Researcher: What is the target, and where does the binder sit?

Modeller: It is a bacterial protein containing a ubiquitin-like domain. The binder, an antibody Fv, is modelled against a site made of strands, a helical stretch and nearby loops.

Researcher: The target sequence is: MIATFEKRGIGLLVRDVSGQKKVEVRNVPVDSTIGEVVQGSLPKMGLPNTDVEGRPLNYHARLEREGRHLHASESVGDALRDDDQLVLQPNIQAGGRSS

The starting design is: VH: EVQLVESGGGLVQPGRSLRLSCTASGFTFSDYFMSWVRQAPGKGLEWVAEINTSGITIHTEYAESVKGRFTISRDDSKSIVYLQMNSLRTEDTALYYCTREQVVQLRRPGLFVYYLDVWGKGTTVTVSS VL: DIQMTQSPSSVSASVGDRVTITCRASQSIYNLLNWYQQKPGKAPKLLIYAASNLQSGVPSRFSGSGSGTDFTLTISSLQPEDFASYFCQQELGTPYTFGGGTKVEME

A model of the two together, with the target as the first chain:
Amino acid sequence: MIATFEKRGIGLLVRDVSGQKKVEVRNVPVDSTIGEVVQGSLPKMGLPNTDVEGRPLNYHARLEREGRHLHASESVGDALRDDDQLVLQPNIQAGGRSS
Amino acid sequence: EVQLVESGGGLVQPGRSLRLSCTASGFTFSDYFMSWVRQAPGKGLEWVAEINTSGITIHTEYAESVKGRFTISRDDSKSIVYLQMNSLRTEDTALYYCTREQVVQLRRPGLFVYYLDVWGKGTTVTVSS
Amino acid sequence: DIQMTQSPSSVSASVGDRVTITCRASQSIYNLLNWYQQKPGKAPKLLIYAASNLQSGVPSRFSGSGSGTDFTLTISSLQPEDFASYFCQQELGTPYTFGGGTKVEME
């Protein structure tokens, strides 16, 4: 086999709900977690990692292909396929406390 | 051997059009983002345009100085990336490099990083009356 | 657009010298900064990606550091083949702006 590089990961499109903020990423290792993919994508998407009060802002991902929310601990290899789309939303703390 | 070879440069008058081609070999072309970077004589580097892979949805990005005038495109069956340059201006005079863009996830921190890991030798565009 | 301010614009140095080049971003770019080397008449060559990761085949005398807004490329002991121009580039978002360059030339 004459491959200069064996592909060891998958490609993903990561976007916000509006679709205006998005990033295509490649070579995502199959043993990465969903949480790592989400956090790693935020800078290039221009999404804040803190709210207006300076508190950490967490995001969750919805898998378009399956129409389900992903747990941060799921592995890329178990949950995702090449070219899947993830939609990121900040976690809403309505059920937590204040806010 | 990984190679990028640009062609299509030349001398043109302002307002005219030119199409650059970049032929890729030695790698799986469809797996990579491709970019154009230019360098005016005696000046620094200026990123011009980027096109993603064809696998999901084609997405292109442009420097503000060329938006609306330049179009990047790719033909994966021929392993060619193009730069269509319309309404050329004298400030577009430069050596135009085709570049391959690598996209990887770093494990610590888990950031996605982009970099131009292979460059062609460039093709010269001169815009003058 | 993210502006990249590179300094110095030029430096005269001798073989064996330690050379330090700096790059400052107009906003935080995390560690999303690349360094390229360009010899006269040649295409640029990637040296360092993501602030501190050495590209394969690049000598260990090259190193990069920094995060946020301030970044440094260091050549620990300058070699004859290191006389060239060096450019930083932010990779946080398009347009992927380059610094103005630093020319390292023989004293």

Modeller: All structures and binding effects here are computed, not measured. Numbering is sequential along each chain, and binder residues are marked VH or VL.

Researcher: What does VH G55S do in CDR-H2?

Modeller: The glycine has no steady contact with the target. Serine is predicted to stabilize the complex and is carried forward. It hydrogen-bonds to target D83, which probably outweighs a bond lost between VH Q105 and the backbone of target E36.

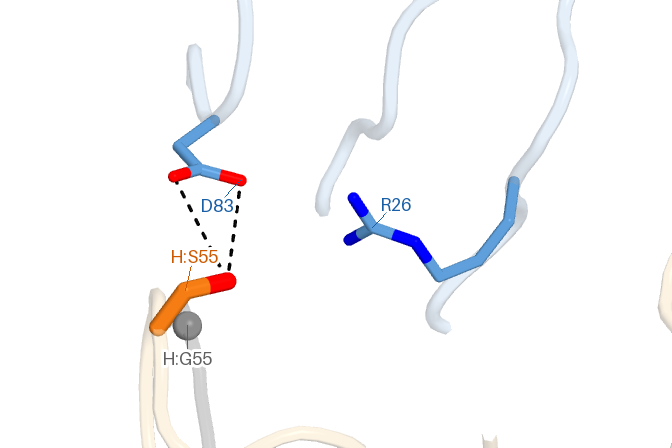
VH G55S, with the old residue in gray, the new in orange and target R26 and D83 in blue. These views use one predicted model apiece and draw its polar contacts as dashes; a bond that most other predictions lack is treated as absent in the text.

Researcher: And VH Q105L, in CDR-H3?

Modeller: The glutamine rests against target P29 and hydrogen-bonds to S32. This variant scores below the best design so far and is dropped. Leucine still touches P29 but cannot bond to S32, which may be the cost in this setting.

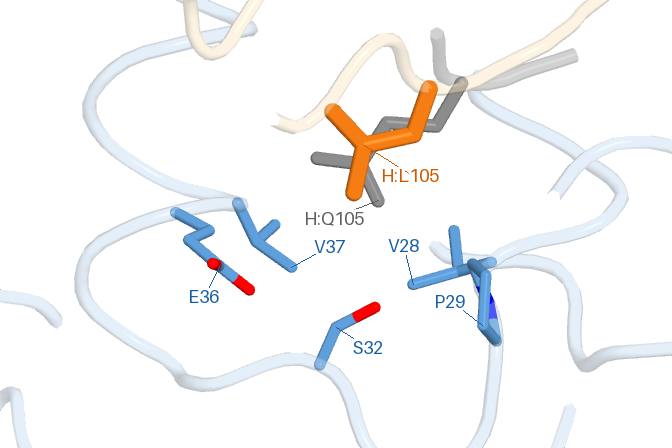
VH Q105L beside target P29, S32 and E36.

Researcher: What about VH F112W, in the same loop?

Modeller: The phenylalanine nestles among target V25, V28, V37 and G40. Tryptophan is strongly disfavored by the calculation. No reliable pose emerges, but the larger ring plausibly overfills this hydrophobic patch.

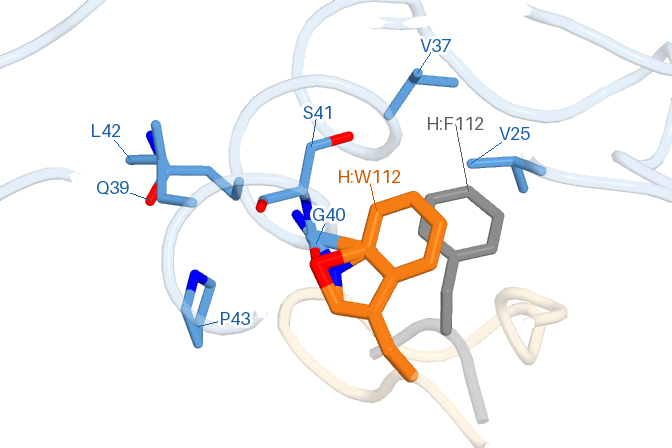
VH F112W among target V25, V37, G40 and S41.

Researcher: How does VH Y114I fare?

Modeller: This CDR-H3 tyrosine hydrogen-bonds to the backbone of target E24 and lies against K44. The variant is predicted to bind far worse. Its placement is uncertain, though isoleucine has neither the hydroxyl nor the flat ring that those contacts probably need.

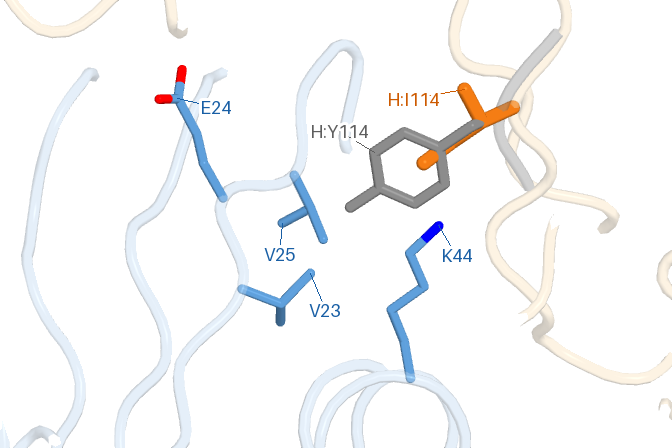
VH Y114I overlaid on the earlier design's pose, near target E24 and K44.

Researcher: What happens with VH I56E in CDR-H2?

Modeller: The isoleucine touches target L12, L13, E24 and D83. Glutamate is predicted to be very harmful. There is no trustworthy structure to inspect, but a negative charge likely suits neither the two leucines nor the two acids.

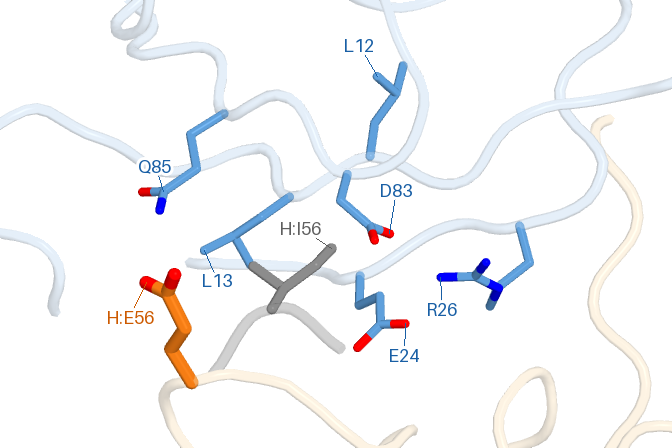
VH I56E overlaid on the earlier design's pose, near target L12, L13, E24 and D83.

Researcher: And VH Q102F in CDR-H3?

Modeller: The glutamine hydrogen-bonds to target N27. Phenylalanine scores far below it. The complex cannot be modelled with confidence; presumably a bulky ring with no hydrogen-bonding group is a poor partner for this polar loop residue.

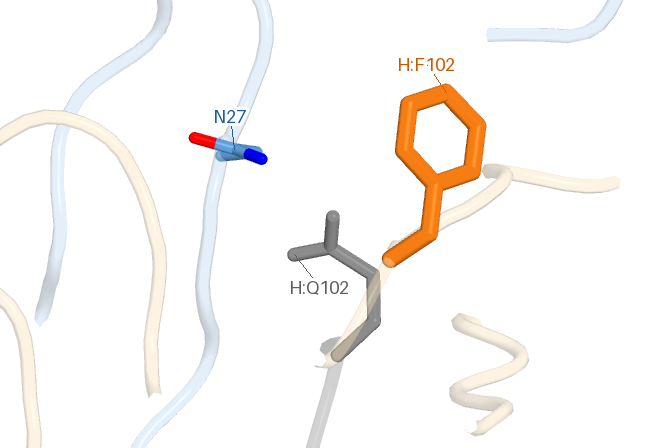
VH Q102F next to target N27.

Researcher: What does VH F112Q do?

Modeller: It removes the ring from target V25, V28, V37 and G40, and is predicted to destabilize the complex. Glutamine keeps V25 and G40 and hydrogen-bonds to S41 and the backbones of V37 and G40, but loses V28, while contacts shift elsewhere. The added bonds apparently do not repay the lost hydrophobic packing.

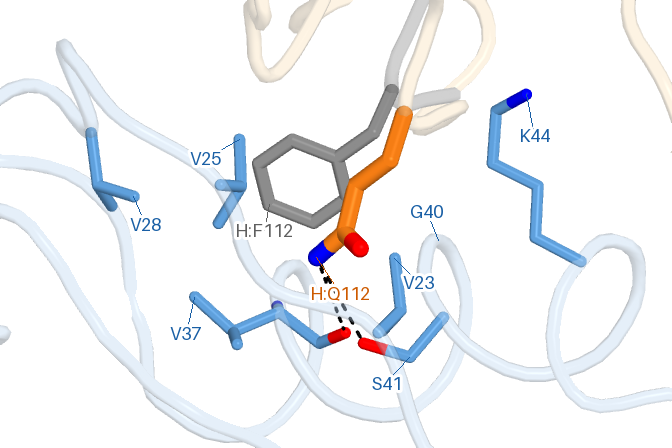
VH F112Q among target V25, V28, V37, G40 and S41.

Researcher: What about VH T53A in CDR-H2?

Modeller: The threonine hydrogen-bonds to target E24 and leans on both E24 and R26. The calculation strongly disfavors alanine. It yields no dependable pose, but losing the hydroxyl that can pair with the acid is a likely cause.

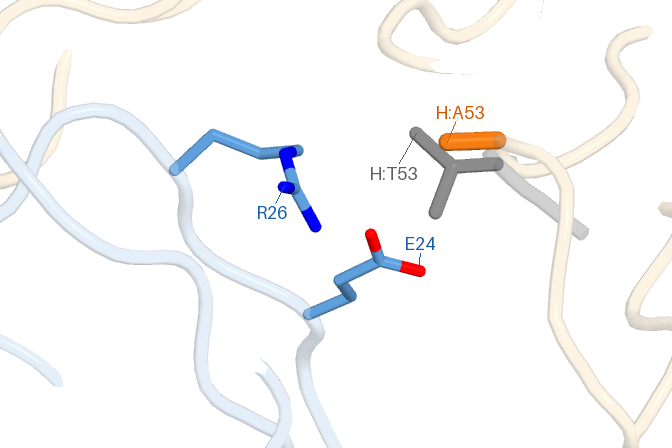
VH T53A overlaid on the earlier design's pose, with target E24 and R26.

Researcher: And VH G110P in CDR-H3?

Modeller: The glycine only grazes target E36 and G40. With proline, the design is predicted to bind far better, so the edit joins VH G55S. Proline sits against E36 and Q39 on the target helix and makes a backbone hydrogen bond with G40, while VH Q105 regains its bond to E36. The ring probably both adds packing and holds the loop in a suitable shape.

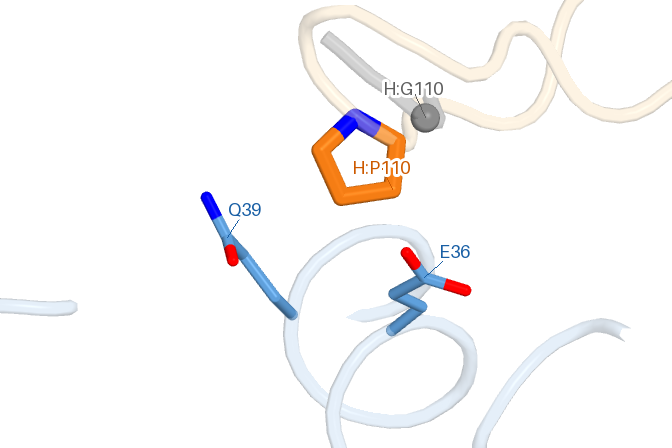
VH G110P beside target E36 and Q39.

Researcher: How do VH T53F and VH V103H fare together?

Modeller: The threonine contacts target E24 and R26. The valine, in CDR-H3, touches target V25 and R26, and its backbone bonds to N27. The pair scores below the best design so far. Phenylalanine retains only R26, histidine lies against R26 and N27, and VH Q102 loses its bond to N27. The lost hydrogen bonds may outweigh gains elsewhere, including a salt bridge from VH D31 to target R8, but neither edit can be singled out.

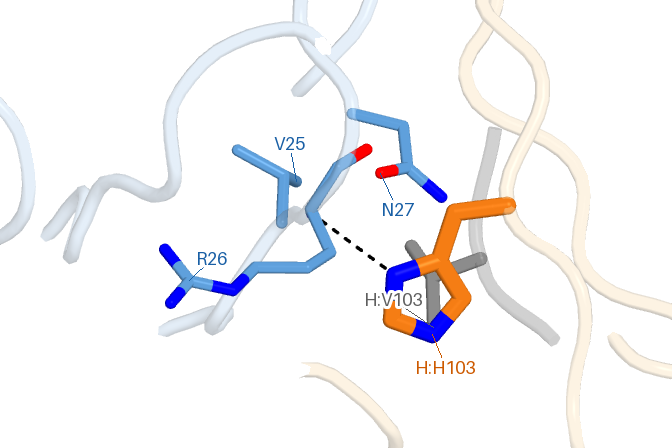
VH V103H with target V25, R26 and N27.

Researcher: What about VH Q105L combined with VL N31L?

Modeller: The glutamine now touches target P29 and bonds to S32 and the E36 backbone; the CDR-L1 asparagine has no lasting target contact. The pair is favored by the calculation, and both edits are kept. VH L105 retains only P29, VL L31 makes no steady contact, and VH P110 loses its bond to target G40, so the contacts do not explain the gain. Since VH Q105L alone is disfavored in the earlier design, the difference could lie in the VL edit or the proline now in the loop.

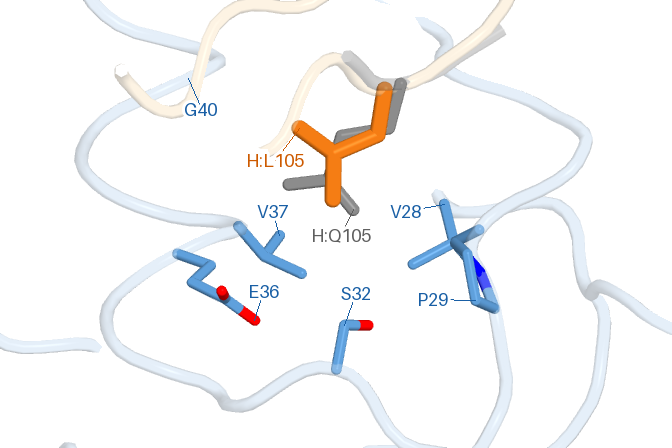
VH Q105L near target P29, S32, E36 and G40.

Researcher: What does VH F33K do in CDR-H1?

Modeller: The phenylalanine lies against target E24 and R26. Lysine is predicted to be harmful. It only brushes E24 and forms no salt bridge. The ring's broad surface probably serves better than a charge that R26 could repel.

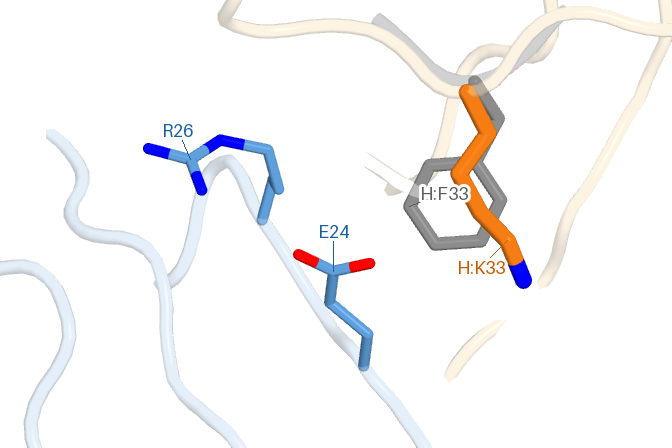
VH F33K beside target E24 and R26.

Researcher: And VH D31E with VH F112Q?

Modeller: The CDR-H1 aspartate just reaches target R26, while the phenylalanine covers the target's three valines, G40 and S41. Together the edits are predicted to destabilize the complex greatly. Glutamate finds no steady partner. Glutamine touches target V25 and K44 and keeps the backbone bond to G40, but leaves V28 and V37, and VH T53 and VH Q102 also lose contacts. Lost packing would fit the earlier VH F112Q result, though each edit's share is unknown.

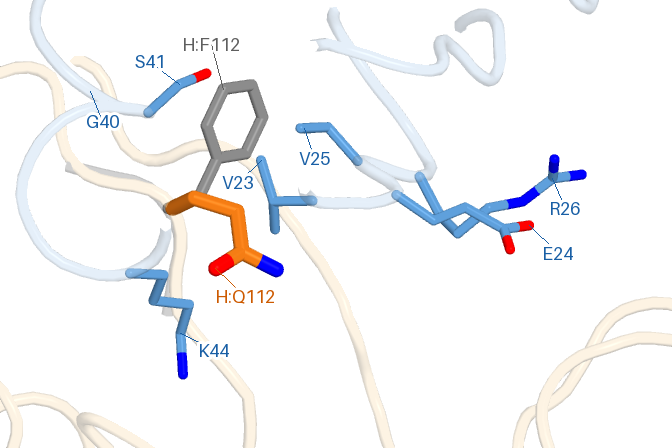
VH F112Q with target V25, G40, S41 and K44.

Researcher: How about VH F112H?

Modeller: The phenylalanine covers that same valine patch. With histidine, the design is predicted to bind worse. Histidine contacts target V25, G40 and S41 and bonds to S41 and the V37 backbone, but gives up packing against V28 and V37. As with glutamine, polar bonds seem a poor exchange for a nonpolar ring.

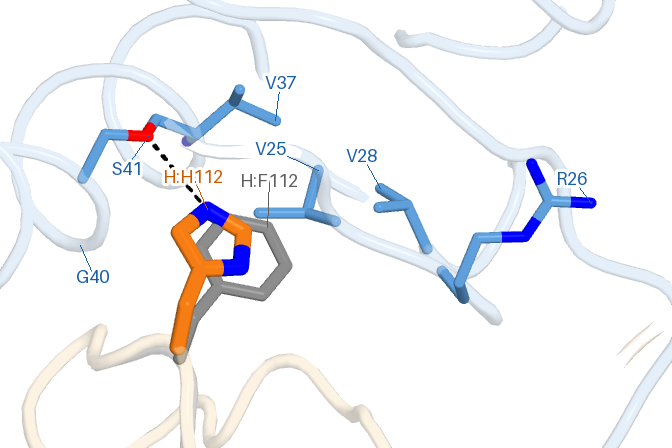
VH F112H among target V25, V28, V37 and S41.

Researcher: What happens with VH I58Y and VL L32Y?

Modeller: The CDR-H2 isoleucine has no regular target contact, and the CDR-L1 leucine skims target P43. This variant scores far below the best design so far. VH Y58 gains no steady contact, while VL Y32 presses on target P43 and K44. VL L92 loses P43, and VH T53 and VH I56 lose some packing. The added bulk may shift the binder, though which tyrosine matters is unresolved.

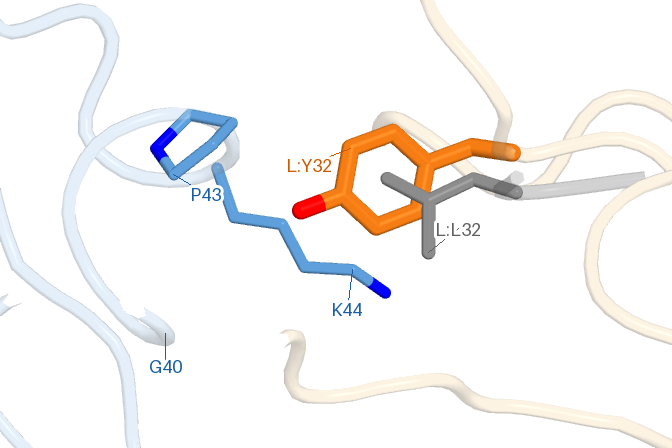
VL L32Y beside target G40, P43 and K44.

Researcher: And VH L111P with VL Y96H?

Modeller: The CDR-H3 leucine rests on target P43, and the CDR-L3 tyrosine both touches and hydrogen-bonds to K44. The combination is predicted to be very harmful, and gives no credible pose. Proline might distort the loop, or the shorter histidine might miss K44; the effects cannot be separated.

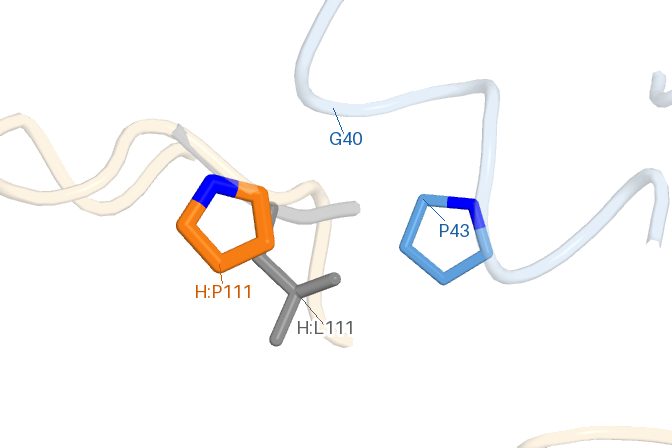
VH L111P near target G40 and P43.

Researcher: What does VL L92F do in CDR-L3?

Modeller: The leucine touches target P43. The edit is predicted to be harmless, scoring about the same, and is not kept. Phenylalanine makes the same contact, suggesting that either hydrophobic side chain is enough.

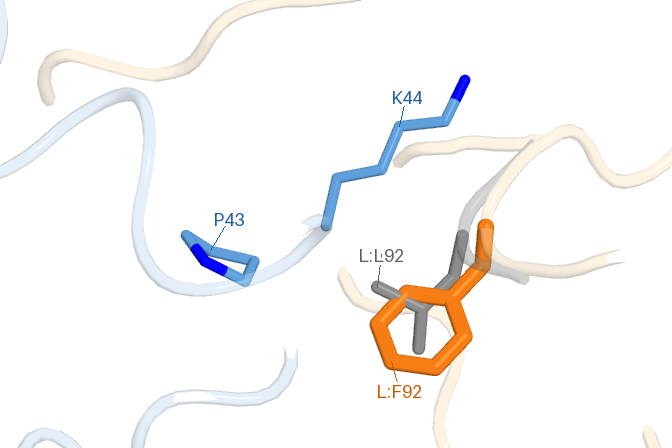
VL L92F beside target P43 and K44.

Researcher: And VH P110Q?

Modeller: The proline sits against target E36 and Q39. Glutamine is strongly disfavored by the calculation. It touches the same residues, so the contacts alone offer no explanation. With glycine also far below proline, the likely advantage is proline's constrained backbone.

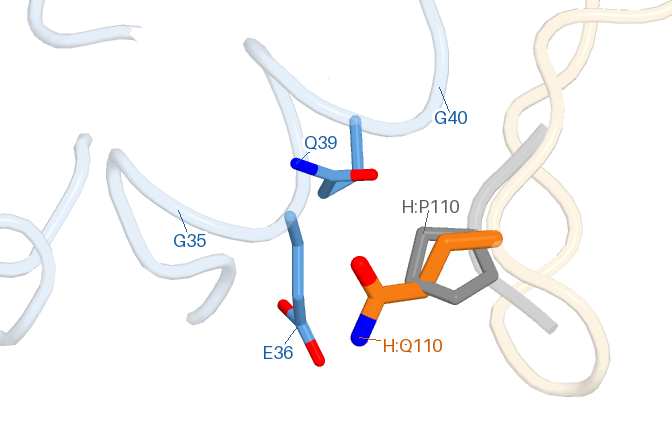
VH P110Q with target E36, Q39 and G40.

Researcher: Which design is best overall?

Modeller: The one carrying VH G55S, VH Q105L, VH G110P and VL N31L. It is predicted to bind far better than the start, with a confidently modelled interface.

Its sequence is: VH: EVQLVESGGGLVQPGRSLRLSCTASGFTFSDYFMSWVRQAPGKGLEWVAEINTSSITIHTEYAESVKGRFTISRDDSKSIVYLQMNSLRTEDTALYYCTREQVVLLRRPPLFVYYLDVWGKGTTVTVSS VL: DIQMTQSPSSVSASVGDRVTITCRASQSIYLLLNWYQQKPGKAPKLLIYAASNLQSGVPSRFSGSGSGTDFTLTISSLQPEDFASYFCQQELGTPYTFGGGTKVEME

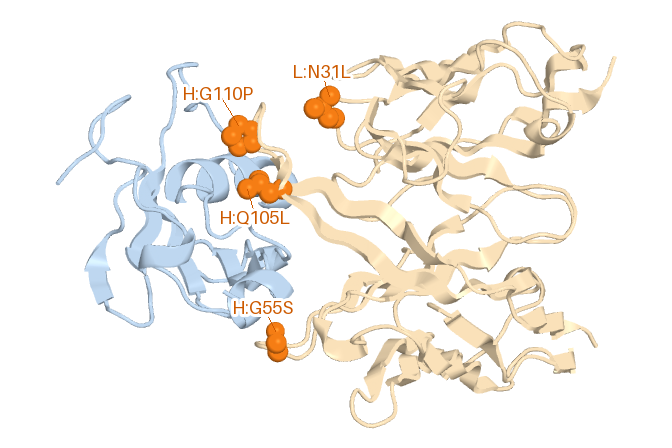
The final complex, with the target in pale blue, the binder in pale orange and side chains that differ from the start as orange spheres.

Researcher: What does this target want from a binder?

Modeller: The predictions favor a CDR-H3 that sets VH F112 on target V25, V28 and V37, with a rigid VH P110 against the helix. Around that, they favor hydrogen-bonding side chains: VH T53 and VH Y114 for target E24, VH Q102 for target N27 and VH S55 for target D83. Nonpolar packing comes from VH F33 on target E24 and R26, and VH I56 on target L13.

In the model, VH L111, VL Y30 and VL L92 surround target P43, and phenylalanine is tolerated at VL 92. Target K44 meets the acidic VL E91 and the tyrosines VL Y96 and VH Y114.

The predictions argue against polar or larger residues at VH 112, glycine or glutamine at VH 110, lysine at VH 33, an acid at VH 56, and removing the hydrogen-bonding groups at VH 53, 102 or 114.